The starting design is a nanobody modelled against the sulfurtransferase complex subunit TusB from Candidatus Methylospira mobilis. Its CDR3 runs along the target's C-terminal strand, while framework and CDR2 side chains cover a neighbouring helix. All structures and outcomes here are computed predictions, unverified by experiment.

Target: MSTLHLLSQPQALEACLSRAEEGDVVLILGAGALVCRHPEKCATRINLQWRVMRDALEMHGITEARLPHSLQCIDYAAFVDLAAAASRCLSWF

Starting nanobody: QVQLVESGGGLVQAGDSLTLSCAASGRTFSINSMGWFRQHPGKEREFVASISRSDGTTYYADSVKGRFTISRDDVKNMVYLQMNSLKPEDTAVYYCAALVRFPNPGVDEYRWYWGQGTQVTVSS

Predicted starting complex, target first:
């Protein structure tokens, strides 16, 4: 069973990663998309699955094509499916 | 705890309309969102529609946009799914779902609560 972590603020990244365990999913949304300007921070935890909301990238002018392949862009329907499948969701702010 | 009870399923013909209802009870003020999922025979449960408790914002799966409408009655703690122009592909068990928020300092926990489901069968 895995946890879905929701990262809505870039400054909450460290707290989120301190709690995240192998196989967990980190979904970046809202202002959290600012971490995507320095995606190497996500590479420090290769045992996590990384997702980012398309609308968050658009809101902050971040080009999806420039992101590493390990950071998958998703839409709302995929987000809801992830949340429904997770054993719990933690929203970091 | 939140309990969810669906009603309104049944057998209909292609092109017909049907309304599903979901009654929420228990600690309903903790509900962040309510919605509907469906499970086709032999497949995983998929998202259909949701409505936010705070501002009434609605979301729909692409497969149902323009045909289904989600609405709510906050006084009765009810959520409805109006299904128009039904197709055989809409045949599924429909589940009411509630996303409940548990606040904590610096991090909120969210959990899903599910109804038992109601069968919708659309024949040609």
């Amino acid at each position: 069973m895995s946890t879905l972590h929701l990262l809505s603020q870039p400054q909450a990244l460290e707290a989120c990663l301190s709690r995240a365990e192998e196989g967990d999913v980190v979904l970046i949304l809202g202002a959290g998309a600012l971490v995507c300007r320095h995606p190497e921070k996500c590479a420090t935890r290769i045992n996590l699955q990384w997702r980012v909301m398309r609308d968050a990238l658009e809101m902050h002018g971040i080009t999806e094509a420039r992101l590493p392949h390990s950071l998958q862009c998703i839409d709302y329907a995929a987000f809801v499916d992830l949340a429904a499948a997770a054993s719990r969701c933690l929203s970091w702010f | 705890q939140v309990q969810l009870v669906e009603s309104g399923g049944g057998l209909v013909q292609a092109g017909d309309s049907l309304t599903l209802s979901c009654a929420a009870s228990g600690r309903t003020f903790s509900i962040n969102s309510m919605g509907w999922f469906r499970q086709h025979p032999g497949k995983e449960r998929e998202f259909v529609a949701s409505i936010s408790r705070s501002d009434g914002t609605t979301y729909y799966a692409d497969s149902v946009k323009g045909r289904f409408t989600i609405s709510r009655d906050d006084v009765k703690n009810m959520v409805y799914l109006q299904m128009n122009s039904l197709k055989p592909e809409d045949t599924a068990v429909y589940y009411c779902a509630a996303l409940v928020r548990f606040p904590n300092p610096g991090v909120d926990e969210y959990r899903w609560y599910w109804g038992q489901g109601t069968q919708v069968t659309v024949s040609s």

Numbering is sequential along each chain rather than an antibody scheme. The backbones of binder G106, D108 and Y110 hydrogen-bond to those of target F93, S91 and C89, respectively. On the helix, binder F47, S50 and Y59 meet target Y76, while binder F37, W112 and W114 gather around target A84. Each variant is made from, and compared with, the best design so far, the incumbent. Mutations always refer to the binder.

For the G106M, V107L, D108Q variant, predicted affinity falls sharply. These CDR3 positions normally follow the target from L90 to F93, and the model cannot place the mutant reliably. Losing glycine's backbone freedom could matter, but the three mutations cannot be separated.

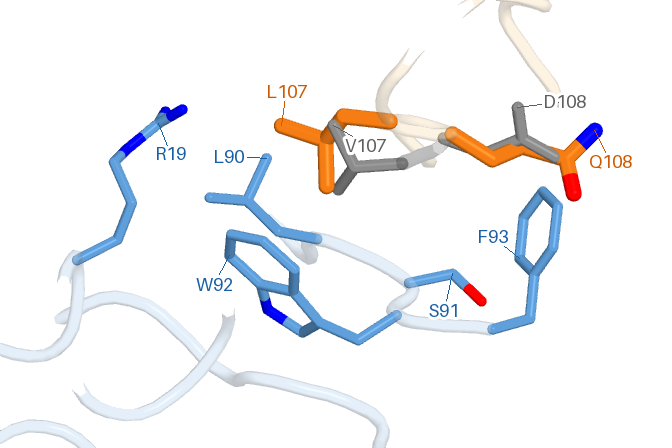
V107L and D108Q near target L90 to F93, with old side chains gray, new ones orange and target residues blue. In every panel, a dashed line is a polar contact in that particular model; the text counts only contacts that most of the models share.

After D108I and W112V, the binder is expected to hold on much more loosely than the incumbent. W112 lies against target A83 and A84 and hydrogen-bonds to the A83 backbone. Valine is much smaller and has no side-chain donor, so it may leave the helix poorly covered, though no dependable complex emerges to check.

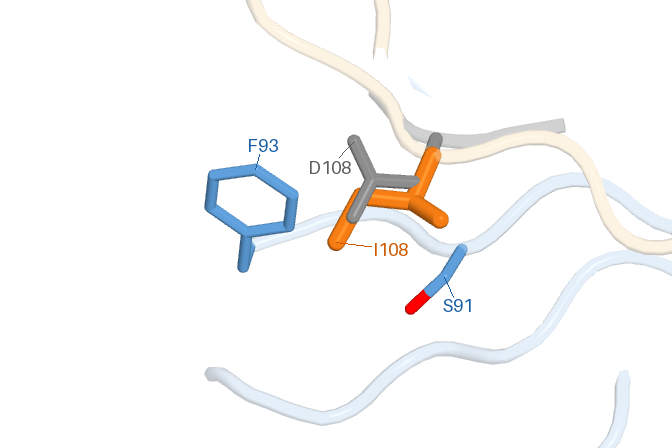
D108I beside target S91 and F93.

Our model suggests that G106F with D108F severely hinders recognition. Both original residues pair with the target's backbone. Two new rings near target F93 might crowd that pairing, but the binding mode is too uncertain to say.

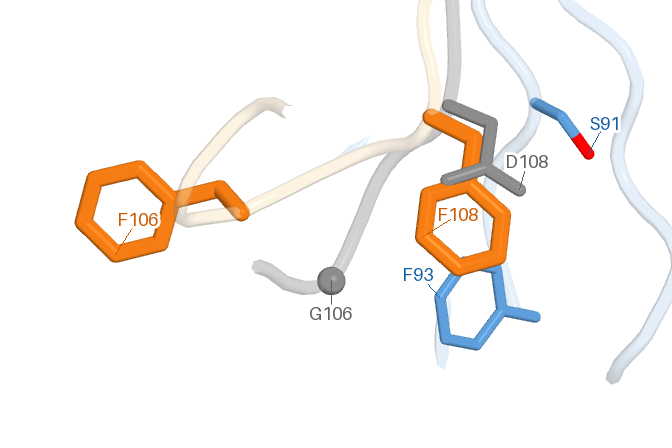
D108F and G106F with target S91 and F93.

Combining Y59L, V107L and Y110S is predicted to be strongly affinity-reducing. It removes the rings resting on target Y76 and S91, perhaps weakening the helix and strand contacts together. The model settles on no clear arrangement.

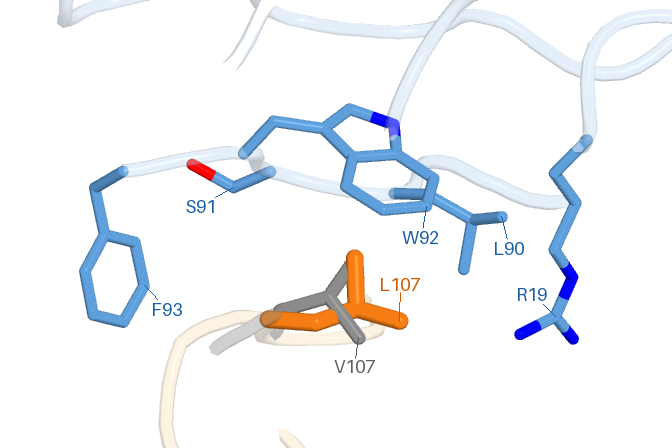
V107L with target R19 and L90 to F93.

With G106I and Y110D, computed affinity drops steeply, again without a trustworthy pose. A branched side chain replaces the glycine paired with target F93, and a carboxylate replaces the ring against target S91. Either could unsettle the strand pairing.

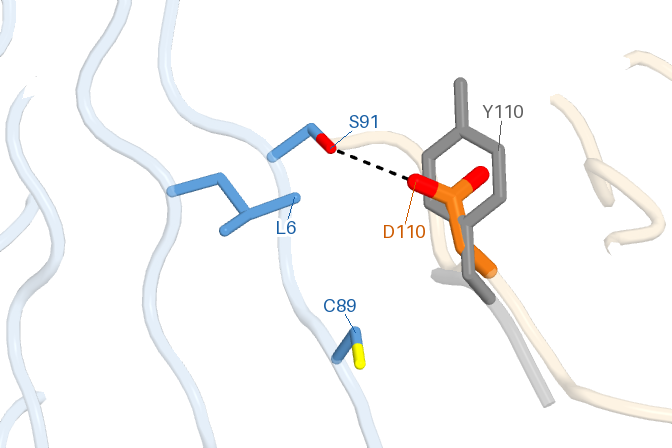
Y110D near target L6, C89 and S91.

After D108N and R111Q, the modelled grip is looser than the incumbent's. N108 keeps the backbone bond to target S91 but stops packing on target F93, which may explain the loss. Position 111 makes no lasting target contact with either side chain.

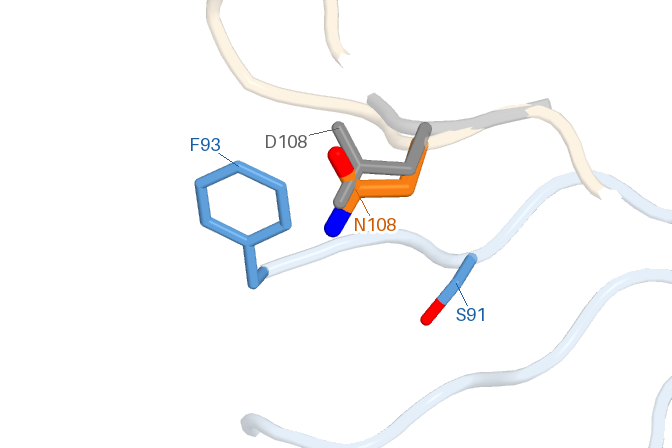
D108N next to target S91 and F93.

The model suggests that Y59M with D108N hinders recognition. Flexible methionine may be a poor substitute for the CDR2 ring against target Y76. However, the complex is not reliably placed, and D108N also appears in the previous weaker variant.

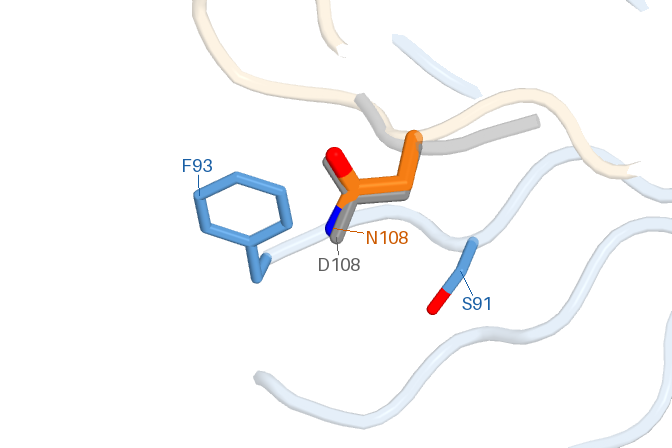
D108N with target S91 and F93.

V107Y with D108I comes out affinity-neutral in the prediction. Y107 gains a hydrogen bond to target R19 and still touches target L90 and W92, though no longer S91. I108 preserves the aspartate's contacts, while binder G106 loses its bond to target F93. Gains and losses may cancel, and the starting design stays the incumbent.

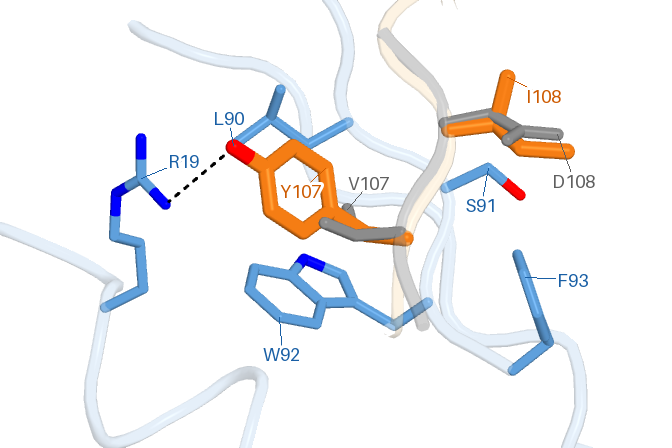
V107Y and D108I with target R19 and L90 to F93.

For the S50H, L99F, N104R variant, predicted affinity rises. H50 keeps the hydrogen bond to target Y76. F99 reaches target A83 and C89, where leucine made no steady contact, plausibly filling space between helix and strand. R104 gives up a marginal brush with target F93. Binder F47 also picks up target A77, while the G106 backbone bond disappears. No mutation can be credited alone, and all three carry forward in the new incumbent.

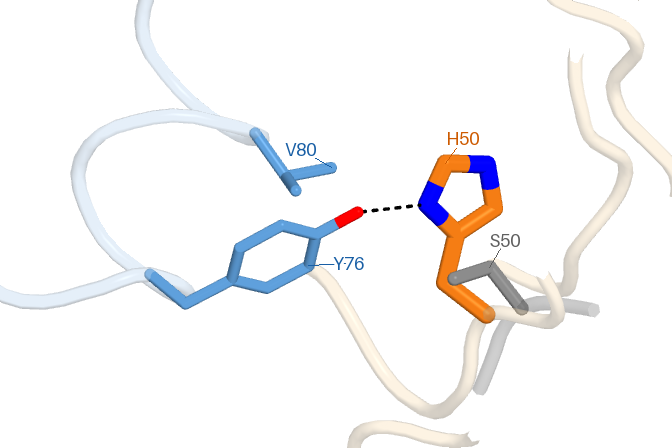
S50H near target Y76 and V80.

After V107I and Y110L, the binder is predicted to hold on about as tightly as the incumbent. Both residues lose their packing on target S91, but I107 still covers target L90 and W92, and L110 keeps the backbone bond to target C89. A ring at 110 therefore seems dispensable here. Neither mutation is kept.

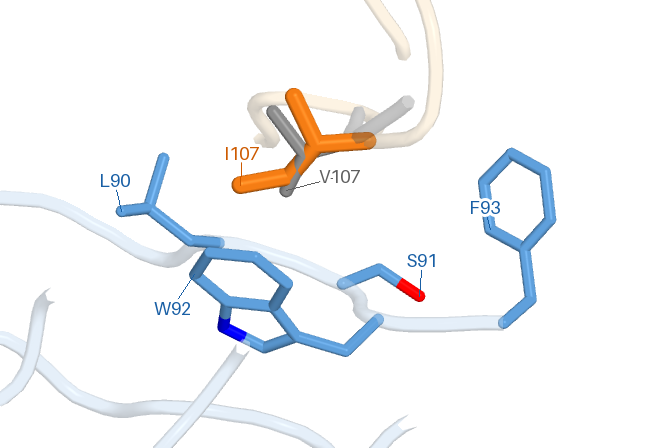
V107I against target L90 to F93.

Our model suggests that Y59K, V107F and D108E together impair recognition. K59 still touches target Y76, E108 retains its contacts with target S91 and F93, and F107 trades target S91 for R19. So much is preserved that the contacts do not clearly explain the decline.

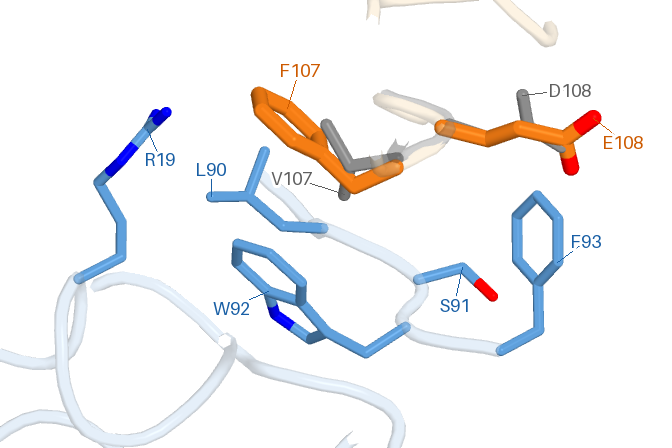
V107F and D108E with target R19 and L90 to F93.

D108I with W112V, now on the background containing H50, F99 and R104, is predicted to be affinity-enhancing. I108 keeps the bond to target S91 and offers target F93 a nonpolar neighbour. V112 touches only target A84, giving up tryptophan's hydrogen bond and wider coverage. Binder F99 shifts from target C89 toward A84, Y110 gains packing on target C89, and F47 loses target Y76.

This same pair fared very badly on the starting design, so background matters. My inference is that F99 now covers the helix well enough for 112 to shrink. Both mutations join the incumbent.

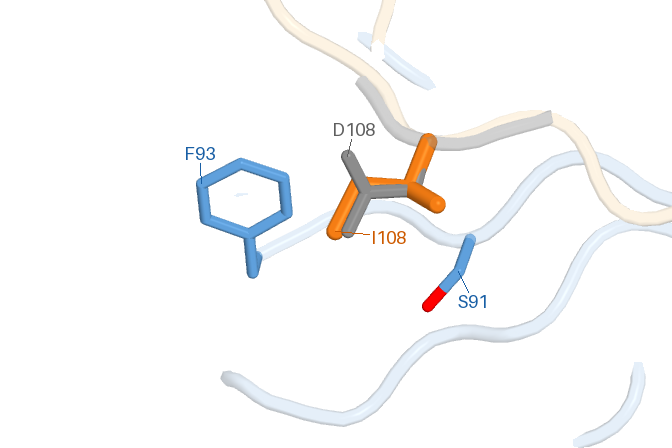
D108I alongside target S91 and F93.

For Y59S, F99V and Y110F, expected affinity falls a long way, and the model finds no convincing complex. The variant removes the ring on target Y76 and the ring over target V80, A83 and A84. With 112 already small, that probably uncovers too much helix, although the lost hydroxyl at 110 could contribute.

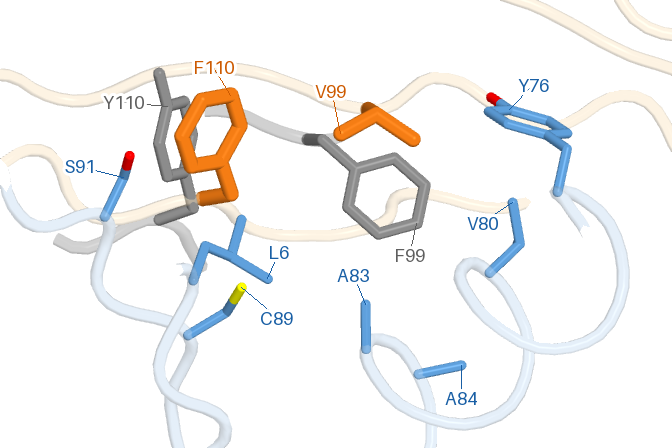
Y110F and F99V with target Y76, V80, A83, A84, C89 and S91.

After I108L and E109L, the computed hold is weaker than the incumbent's. L108 keeps isoleucine's contacts, and L109 adds target R88 to the existing contact with target L90. Despite that addition, leucine may suit the strand less well than a beta-branched residue at 108, or a glutamate near the positive target R88.

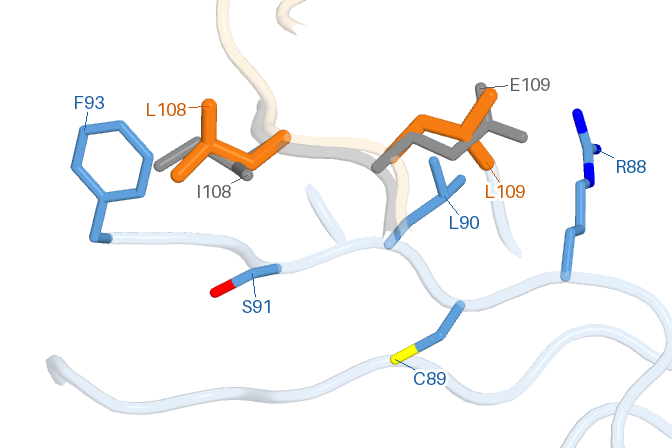
I108L and E109L along target R88 to S91 and F93.

The model indicates that H50S with I108N hinders recognition. S50 still hydrogen-bonds to target Y76 but lacks histidine's packing against it, although binder F47 regains that contact. N108 keeps both target S91 and F93. Losing the ring at 50 or the nonpolar surface at 108 could account for the result.

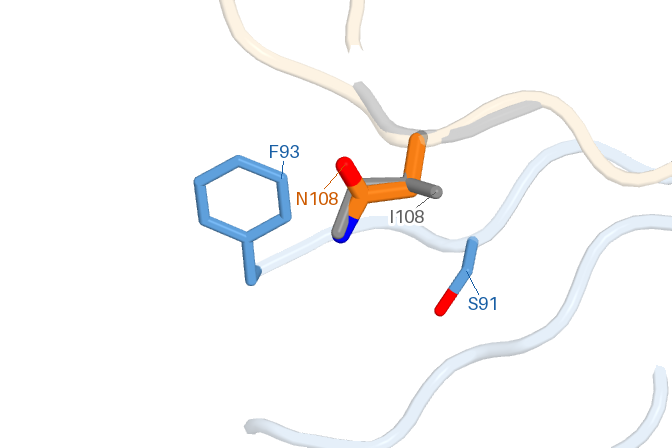
I108N near target S91 and F93.

The G106S, I108F, Y110R variant is a heavily affinity-reducing change in the model, with no reliable pose. G106 only grazes target W92 and F93 in the incumbent, so any role it has is probably in loop shape. Extra bulk at 108, or a charge against target C89 and S91, could also be responsible.

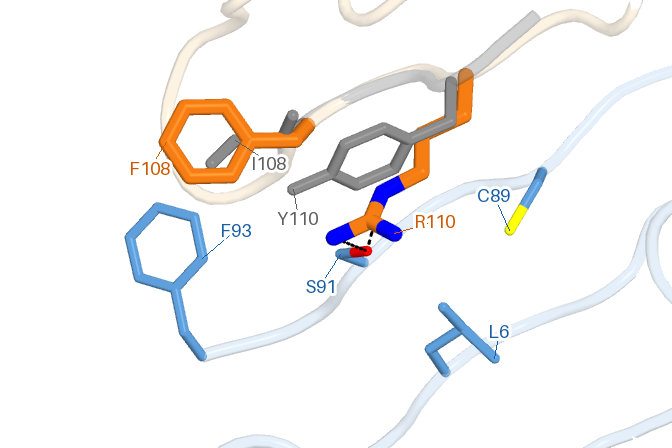
Y110R and I108F with target L6, C89, S91 and F93.

With G106A, I108V and Y110D, predicted affinity falls far below the incumbent's. A106 just brushes target W92, V108 keeps isoleucine's contacts, and binder E109 gains target R88. D110 retains its backbone bond but loses the packing on target C89 and S91. Since leucine at 110 was tolerated despite lost packing, the charge or the glycine replacement looks more suspect.

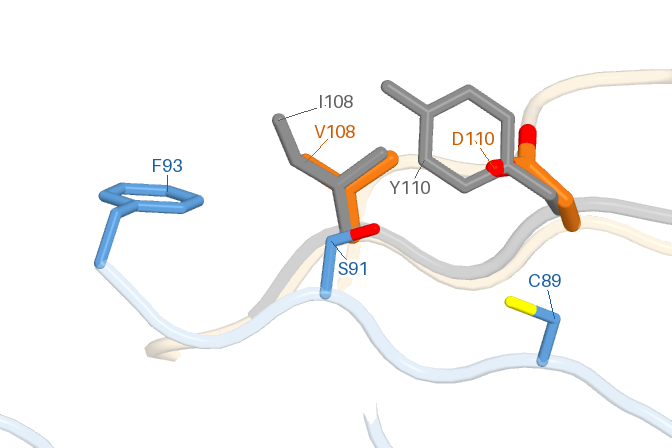
I108V and Y110D with target C89, S91 and F93.

After N32H and S52L, the binder is predicted to hold on more tightly than the incumbent. Neither position, in CDR1 and CDR2 respectively, touches the target consistently before or after. Binder F47 regains its packing on target Y76, so the benefit may come indirectly through loop positioning. Both mutations are kept.

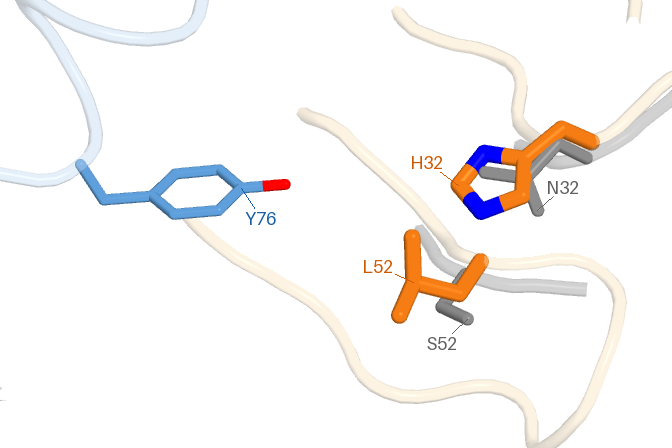
S52L and N32H with target Y76.

That variant is the overall best, with a confidently modelled interface and far better predicted binding than the start. It carries N32H, S50H, S52L, L99F, N104R, D108I and W112V.

Final nanobody: QVQLVESGGGLVQAGDSLTLSCAASGRTFSIHSMGWFRQHPGKEREFVAHILRSDGTTYYADSVKGRFTISRDDVKNMVYLQMNSLKPEDTAVYYCAAFVRFPRPGVIEYRVYWGQGTQVTVSS

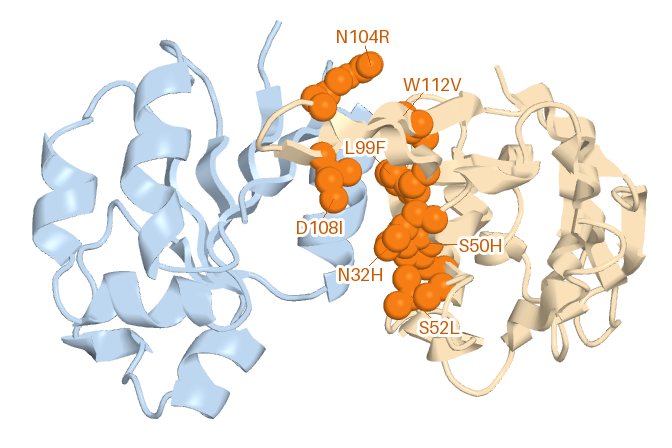
The whole final complex, with the target pale blue, the binder pale orange and side chains that differ from the start as orange spheres.

On the target's helix, the predictions favor broad aromatic cover. Binder F37, F47, F99 and W114 supply it over target A77, V80, A83 and A84, and the F47 backbone hydrogen-bonds to target D81. Target Y76 is best served by a ring that can hydrogen-bond at binder 50, together with tyrosine at 59. A small hydrophobe at 112 is favored only on the background containing F99.

Along the strand, they favor backbone pairing of binder 108 and 110 with target S91 and C89. The preferred side chains are a hydrophobe at 107 against target L90 and W92, isoleucine at 108 beside target F93, glutamate at 109, and tyrosine or leucine at 110.

They argue against replacing G106 or Y59, putting asparagine or phenylalanine at 108, or placing a charged or small polar residue at 110. Every variant with one of those mutations is predicted to be weaker, although each carries other mutations that may share the blame.